# Substitutions in a minibinder against a fungal O-methyltransferase domain

The target is an O-methyltransferase domain-containing protein from Agaricomycetes.

Target sequence: MGAKRVLEVGTLGGYSTIHLTQGLPEDGEMITLEISEAHAKVARENLAKAGIRNARVLVGNANESLRGLSTEEPFDLIFIDADKKSSPSYFLEAKRLVRKHGVIIMDNVVRKGWVADGGFACRPNPSRVIYPDDSSIEGVRTMLRMLKEDKEVEATTIATADKKGYDDFLYAIKL

Starting binder sequence: SRRRLRRFAERLLDVIRFILRILFGWDDVTIHVEYDEDERRLRVDVEDDRGRRPTFYVDTRFLDRN

The two are predicted to dock like this:
Amino acid sequence: MGAKRVLEVGTLGGYSTIHLTQGLPEDGEMITLEISEAHAKVARENLAKAGIRNARVLVGNANESLRGLSTEEPFDLIFIDADKKSSPSYFLEAKRLVRKHGVIIMDNVVRKGWVADGGFACRPNPSRVIYPDDSSIEGVRTMLRMLKEDKEVEATTIATADKKGYDDFLYAIKL
Amino acid sequence: SRRRLRRFAERLLDVIRFILRILFGWDDVTIHVEYDEDERRLRVDVEDDRGRRPTFYVDTRFLDRN
């Protein structure tokens, strides 16, 4: 694929950021967005410890940071792993920022009823309904409805072989 | 359309190789792709250099709308 510019929405301590950046060529660039100053500080320290010089952590509200990014140097690949209620806005901004034929991946597209710990108690019985986080579910549903009619992208889900269907990625390519 | 499916699969393979390399360190992988017409999905089998063989399923029903 030869990706050189990568955007990550949701830094989460910098672990995935480090791995993504280590996979880039030396002239590649990573930008990662984090809302928490404290988490950004930790992520920058971890990047420095790993010897990474081609990654930047931008602190702030992700929607505001995304709107501030220029389309003059589009991204080859955008990873989104942040709050699901904002999935529609994150996807729209990613579509603006990604290059033609570039890729958008959204991690943790959780299907209703497929998580069974910490208060999510019912699955795999398909006749049962559990109450997920409503705003997260509505965010993902809204985004999927948008994608169904969007002629500028080709999008689908990628599921693991586990057949339980609880760990899906959204994969989209800009036409 | 078979042309759209082939183009999609080729692009998907590039992304899968990239993700496997950067997230899991799998540089020397063999990828086999098979289209299941009955389920309307791609089956992607990956064998890494350690003999691990993960399988992914990719829904292709979005192609029915175009």
């Amino acid at each position: 694929m030869g990706a050189k510019r990568v955007l990550e929405v949701g830094t989460l301590g910098g672990y995935s950021t480090i791995h993504l950046t280590q996979g880039l060529p030396e002239d590649g660039e990573m930008i990662t967005l984090e809302i928490s100053e404290a988490h950004a500080k930790v992520a920058r320290e971890n990047l420095a410890k790993a010897g990474i010089r081609n990654a930047r952590v931008l602190v702030g509200n992700a929607n505001e940071s995304l709107r501030g990014l220029s389309t003059e140097e589009p991204f080859d690949l955008i990873f989104i792993d942040a709050d699901k209620k904002s999935s529609p806005s994150y996807f729209l901004e990613a579509k603006r920022l990604v290059r033609k034929h570039g890729v958008i991946i959204m991690d943790n597209v959780v299907r209703k009823g497929w998580v069974a710990d910490g208060g999510f108690a019912c699955r795999p019985n398909p006749s049962r309904v559990i109450y997920p986080d409503d705003s997260s579910i509505e965010g993902v549903r809204t985004m999927l409805r948008m994608l169904k009619e969007d002629k500028e992208v080709e999008a689908t889900t990628i599921a693991t072989a586990d057949k339980k269907g609880y760990d899906d990625f959204l994969y989209a390519i800009k036409l | 359309s078979r042309r759209r499916l082939r183009r999609f699969a080729e692009r998907l393979l590039d992304v899968i190789r990239f993700i496997l390399r950067i997230l899991f360190g799998w540089d020397d992988v063999t990828i086999h792709v098979e289209y299941d017409e009955d389920e309307r999905r791609l089956r992607v089998d990956v064998e890494d250099d350690r003999g691990r063989r993960p399988t992914f399923y990719v829904d292709t029903r979005f192609l029915d709308r175009n």

Every structure and binding effect here is a computed prediction, plausible perhaps, but never measured.

1. After T60D and L63I, both in a binder loop, predicted affinity stands below that of the starting design, our first reference. Neither sequence settles into a reliable position on the target, so contacts cannot explain the drop.

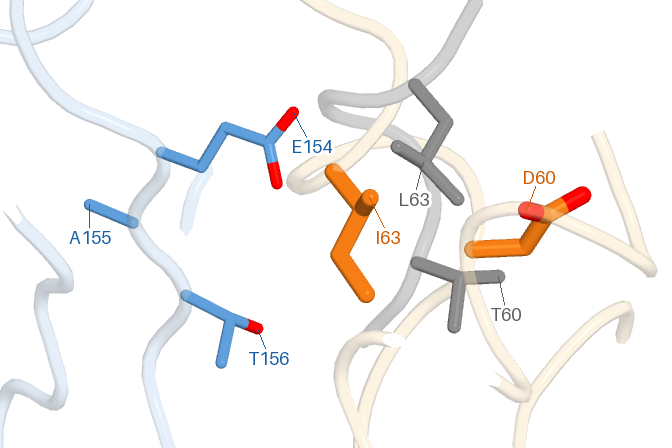
T60D and L63I near target E154, A155 and T156, with old side chains gray, new ones orange and target residues blue. Each close-up shows one of several predicted models, with close polar atoms joined by dashes; only those that persist from model to model count as bonds in the text.

2. The binder with L12T and P54R should bind far more avidly, and it becomes the reference. A defined complex emerges. T12, in the first helix, rests against target Y171 and hydrogen-bonds to it. R54, in the third strand, hydrogen-bonds to target T160 and forms salt bridges with D162 and D167. Both offer polar groups their predecessors lacked, so either could drive the gain.

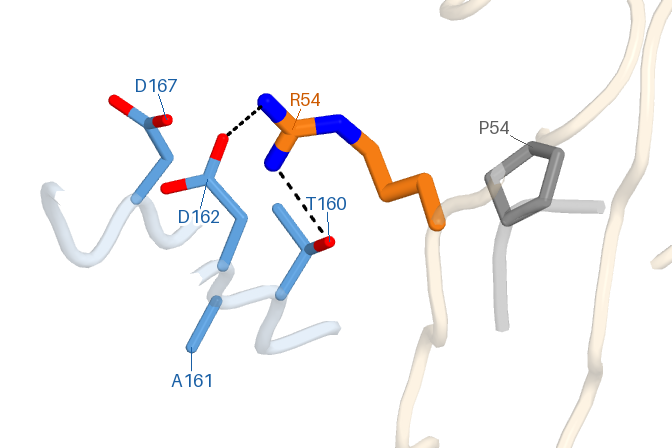
P54R with target T160, A161, D162 and D167.

3. Together, R11I, R21L and R54P are predicted to weaken binding. I11 keeps the arginine's contact with target I173, and position 21 remains peripheral. Proline, however, forfeits all of R54's interactions, and the binder shifts. Losing a positive charge beside the target's aspartates is the likeliest cause.

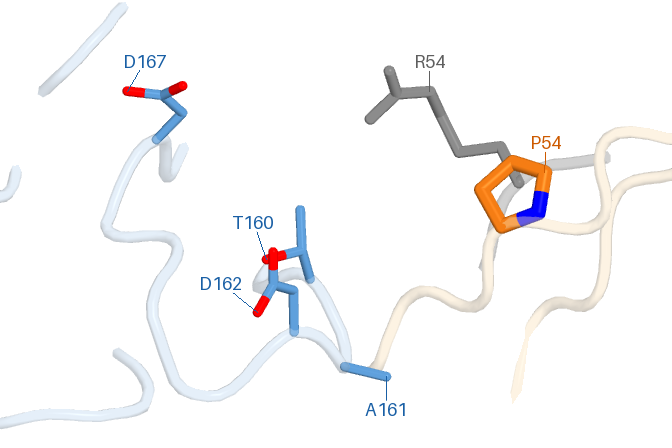
R54P with target T160, A161, D162 and D167.

4. With R21Q and V58Q, computed affinity falls far below the reference's. Q21 gives up only a glancing contact. In the third strand, V58 packs against target I158, whereas Q58 turns to T156 and Y171, and binder D59 loses its backbone hydrogen bond to target T157. A longer, polar side chain may disturb the pairing of the binder and target strands.

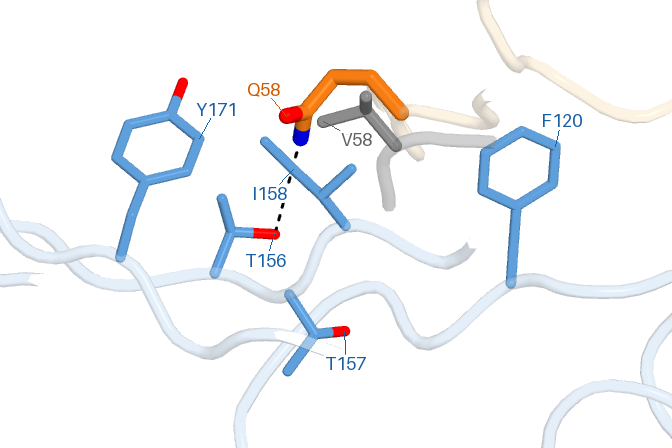
V58Q with target T156, T157, I158 and Y171.

5. The candidate carrying F56L and D59E is expected to bind less avidly than the reference. L56 still meets target I158 and T160, and E59 adds a salt bridge to target R123. Yet binder R54 and T55 both lose hydrogen bonds to target T160. The new charge pair apparently cannot offset this loosening, perhaps caused by the smaller residue at 56.

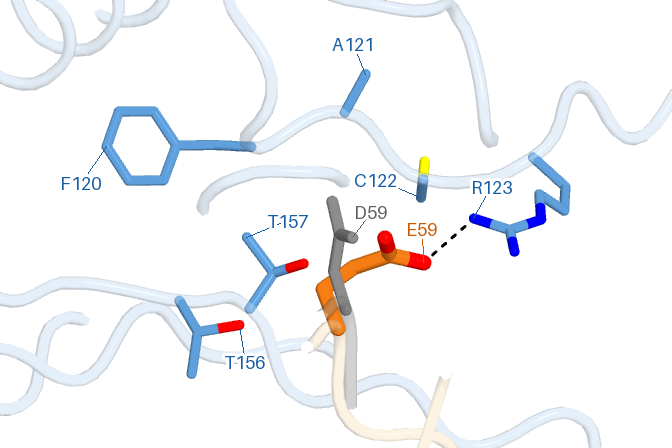
D59E with target R123, T156 and T157.

6. The combination of E39R, Y57W and V58A is predicted to strengthen binding and becomes the reference. Y57 leaned on target F120; the broader W57 covers A159, T160 and A161, keeping the backbone bond to A159. A58 only grazes target I158, while binder T55 gains a backbone bond to target A161. Loop residue 39 makes no lasting contact either way. Closer strand pairing may explain the gain.

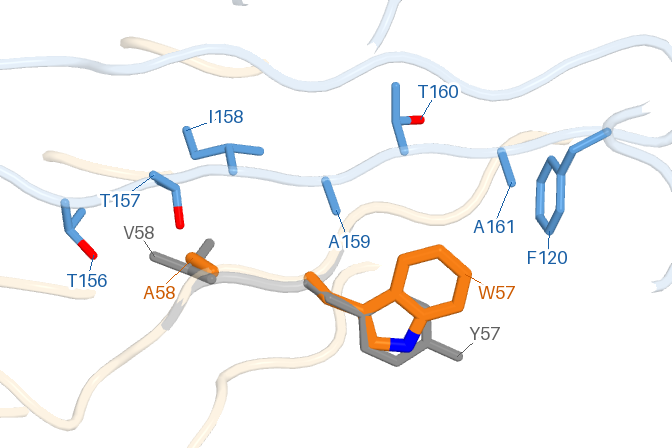
Y57W and V58A with target F120, I158, A159, T160 and A161.

7. Modelled affinity after R54I and R65H lies far below that of the reference. Isoleucine cannot supply R54's hydrogen bond to target T160 or its salt bridge to D162. H65, near the binder's end, loses just a faint contact with target K148, so position 54 probably accounts for most of the loss.

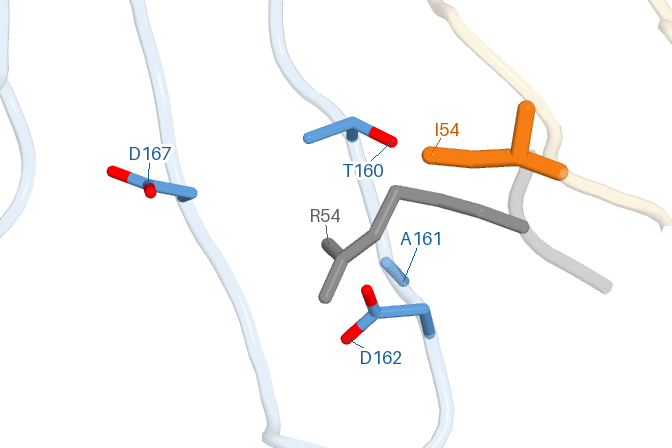
R54I with target T160, A161, D162 and D167.

8. With F24Y and R41V, the binder should hold the target more avidly, giving a new reference. F24, on the first helix, hardly reaches target D167, but tyrosine's hydroxyl makes a hydrogen bond to it. V41, in the second strand, packs against target F120, which R41 did not, and binder R39 and W57 join it there. Both changes plausibly help.

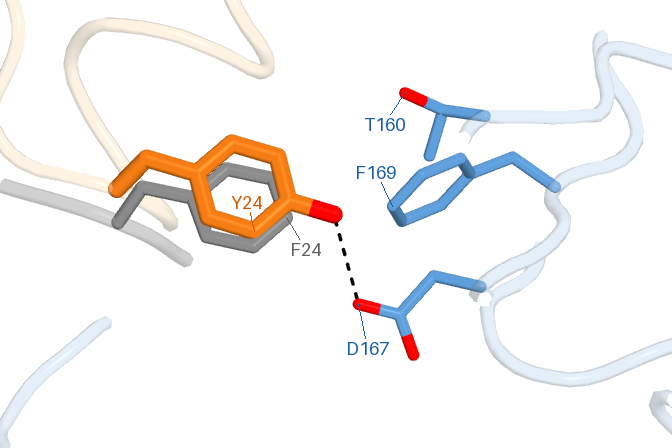
F24Y with target T160, D167 and F169.

9. R2L with L23M is predicted to leave binding about unchanged, so the reference stays. Position 2 remains off the interface. The flexible M23 keeps leucine's contact with target F169 and also reaches F79, suggesting that either hydrophobic residue suits this aromatic patch.

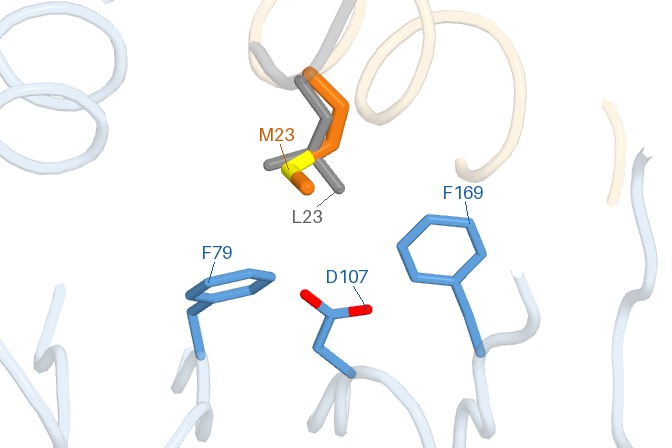
L23M with target F79 and F169.

10. After L13Q and I19L, both in the first helix, expected affinity is below the reference's. Neither residue at 13 engages the target. L19 retains target F169 and adds I105, but binder R39 and W57 leave target F120. The contacts give no clear cause, though glutamine might weaken the binder's own packing.

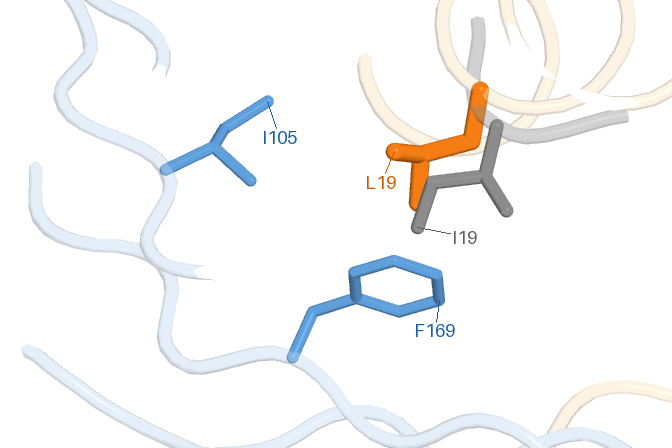
I19L with target I105 and F169.

11. The binder bearing I16L and I22A should bind less avidly. Position 16 trades one marginal contact for another. I22 lies across target S16, H19 and L20, and the shorter alanine misses S16. Despite some new packing elsewhere, binder T12 loses its hydrogen bond to target Y171, and binder F18 and L23 lose hydrophobic contacts. The helix seems less well seated.

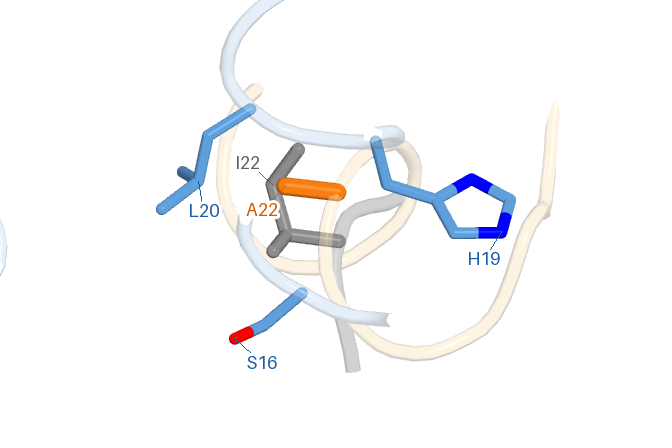
I22A with target S16, H19 and L20.

12. R39Y and T55V together leave predicted binding much as it was and are not kept. Y39 only brushes target R123, whereas R39 packed against F120. V55 preserves threonine's bonds to target T160 and A161, which come from the binder's backbone and need no hydroxyl.

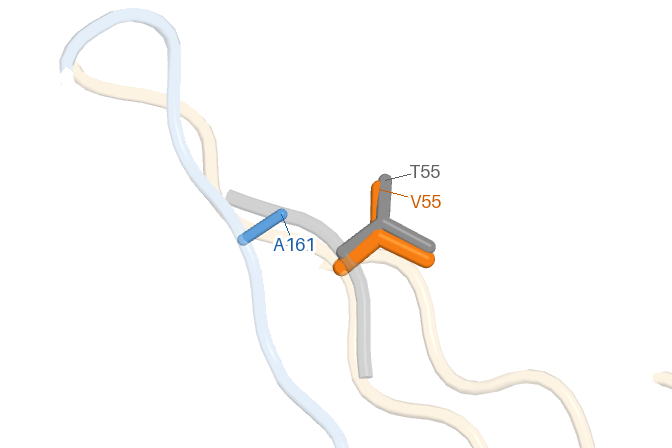
T55V with target A161.

13. With F18W and I19F, computed affinity is roughly level with the reference, which stays. W18 touches the same target residues as F18 (M1, L20, L77 and I105), and F19 still meets target F169. The larger rings appear tolerated but gain no partners, and binder Y24 loses its bond to target D167.

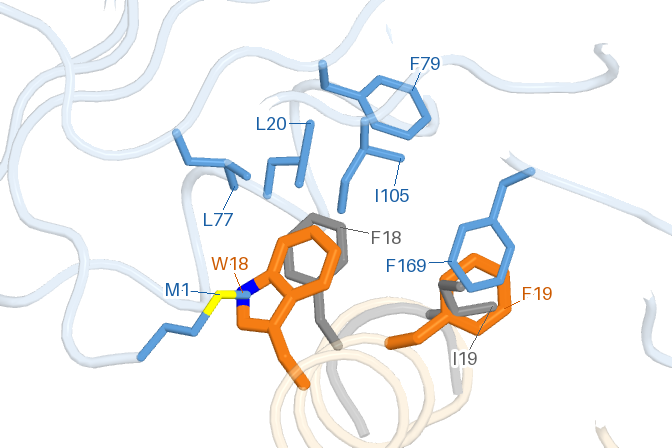
F18W and I19F with target M1, L20, L77, I105 and F169.

14. Given R11I and R54E, the binder is expected to bind less avidly than the reference. I11 adds packing against target Y171 but surrenders R11's salt bridge to target E154. E54 hydrogen-bonds to the backbone of target A161, yet puts a negative charge beside D162. Both changes remove attraction to acidic residues, a likely reason for the decline.

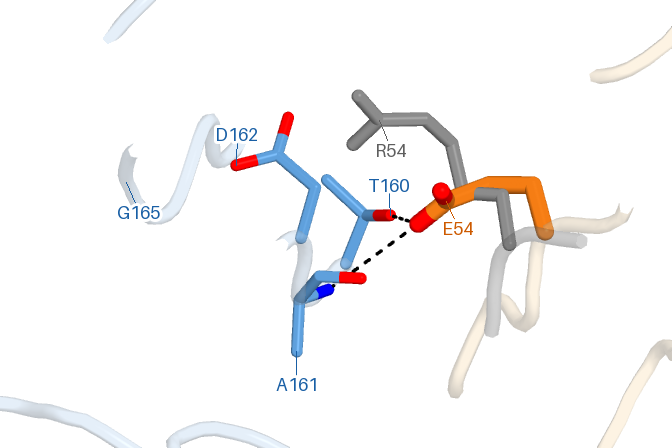
R54E with target T160, A161 and D162.

15. I22V combined with A58M is predicted to weaken binding. Like alanine, V22 falls short of target S16. M58 packs against target I158, but binder D59 loses its backbone bond to target T157, as it did with Q58. Long side chains at 58 may wedge the strands apart.

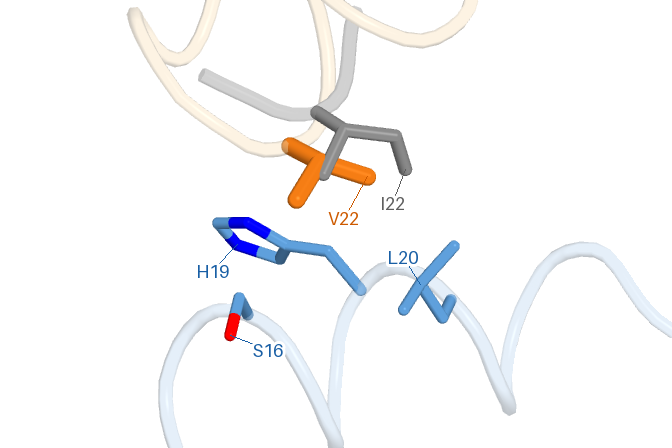
I22V with target S16, H19 and L20.

16. Predicted affinity after the loop substitutions T60S and F62V stands above the reference's, and both are carried forward. S60 just reaches target T156, while V62 gives up most of phenylalanine's packing against target A155 and T156. The contacts do not explain the improvement; smaller residues may let the loop settle more easily.

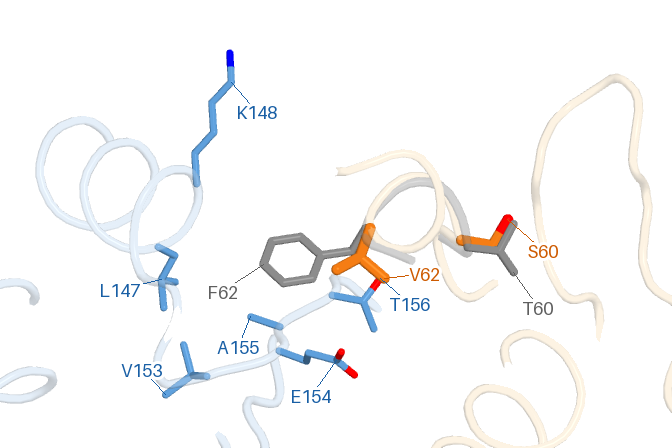
T60S and F62V with target E154, A155 and T156.

17. The candidate with V15Y and R54Y should bind far less avidly, and it no longer has a dependable placement on the target. Tyrosine may be too bulky where V15 sits against target Y171, and at 54 it cannot form the salt bridge to target D162. Either could be responsible.

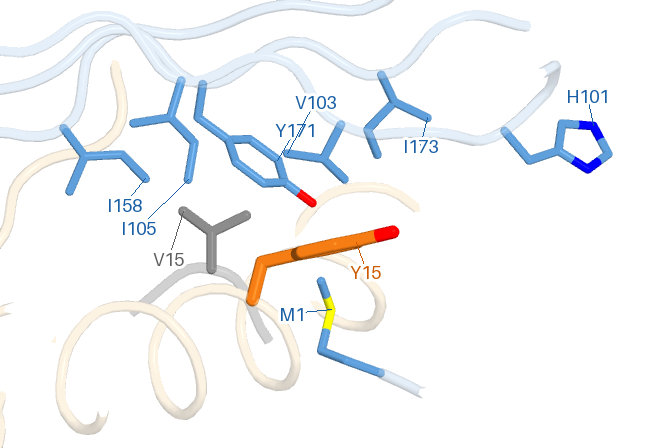
V15Y with target V103, I105, I158, Y171 and I173.

18. D14V, F18Y and A58S together are predicted to weaken binding greatly. V14 loses a slight contact with target M1. Y18 leaves target L20 for A3 and V103, and binder I22 comes away from target H19. S58 gains a hydrogen bond to the backbone of target T157, but adding hydroxyls at two nonpolar positions may cost more than this returns.

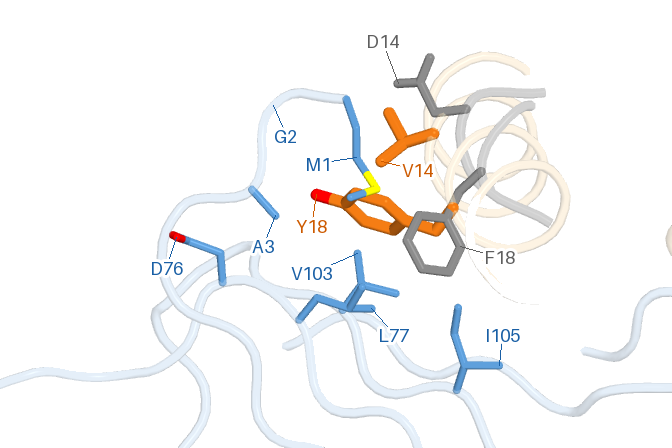
D14V and F18Y with target M1, A3, L77, V103 and I105.

The best design is candidate 16, predicted to bind far better than the start. It carries L12T, F24Y, E39R, R41V, P54R, Y57W, V58A, T60S and F62V.

Final binder sequence: SRRRLRRFAERTLDVIRFILRILYGWDDVTIHVEYDEDRRVLRVDVEDDRGRRRTFWADSRVLDRN

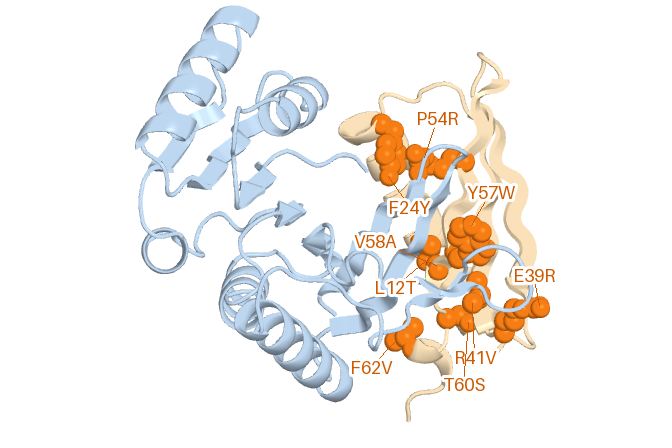
The final complex, with the target pale blue, the binder pale orange and side chains that differ from the start as orange spheres.

For this target, the predictions favor a binder that pairs a strand with one surface and lays a helix beside it, although every substitution was tested in company. On the strand, binder T55, W57 and D59 make backbone bonds along target T156 to A161. Aromatic residues suit 56 and 57, alanine suits 58, and small residues suit loop positions 60 and 62. Arginine at 54, facing target T160 and D162, is the clearest preference, since every candidate replacing it fares worse.

On the helix, the predictions favor hydrophobic residues at 15, 18, 19, 22 and 23, against target L20, L77, F79, I105, F169 and Y171. Polar partners border them: binder R11 for target E154, T12 for Y171 and Y24 for D167. From a loop, binder R39 adds a salt bridge to target D117. The models argue against removing the charge at 54, long or polar residues at 58, shortening I22, and probably tyrosine at 15 or 18.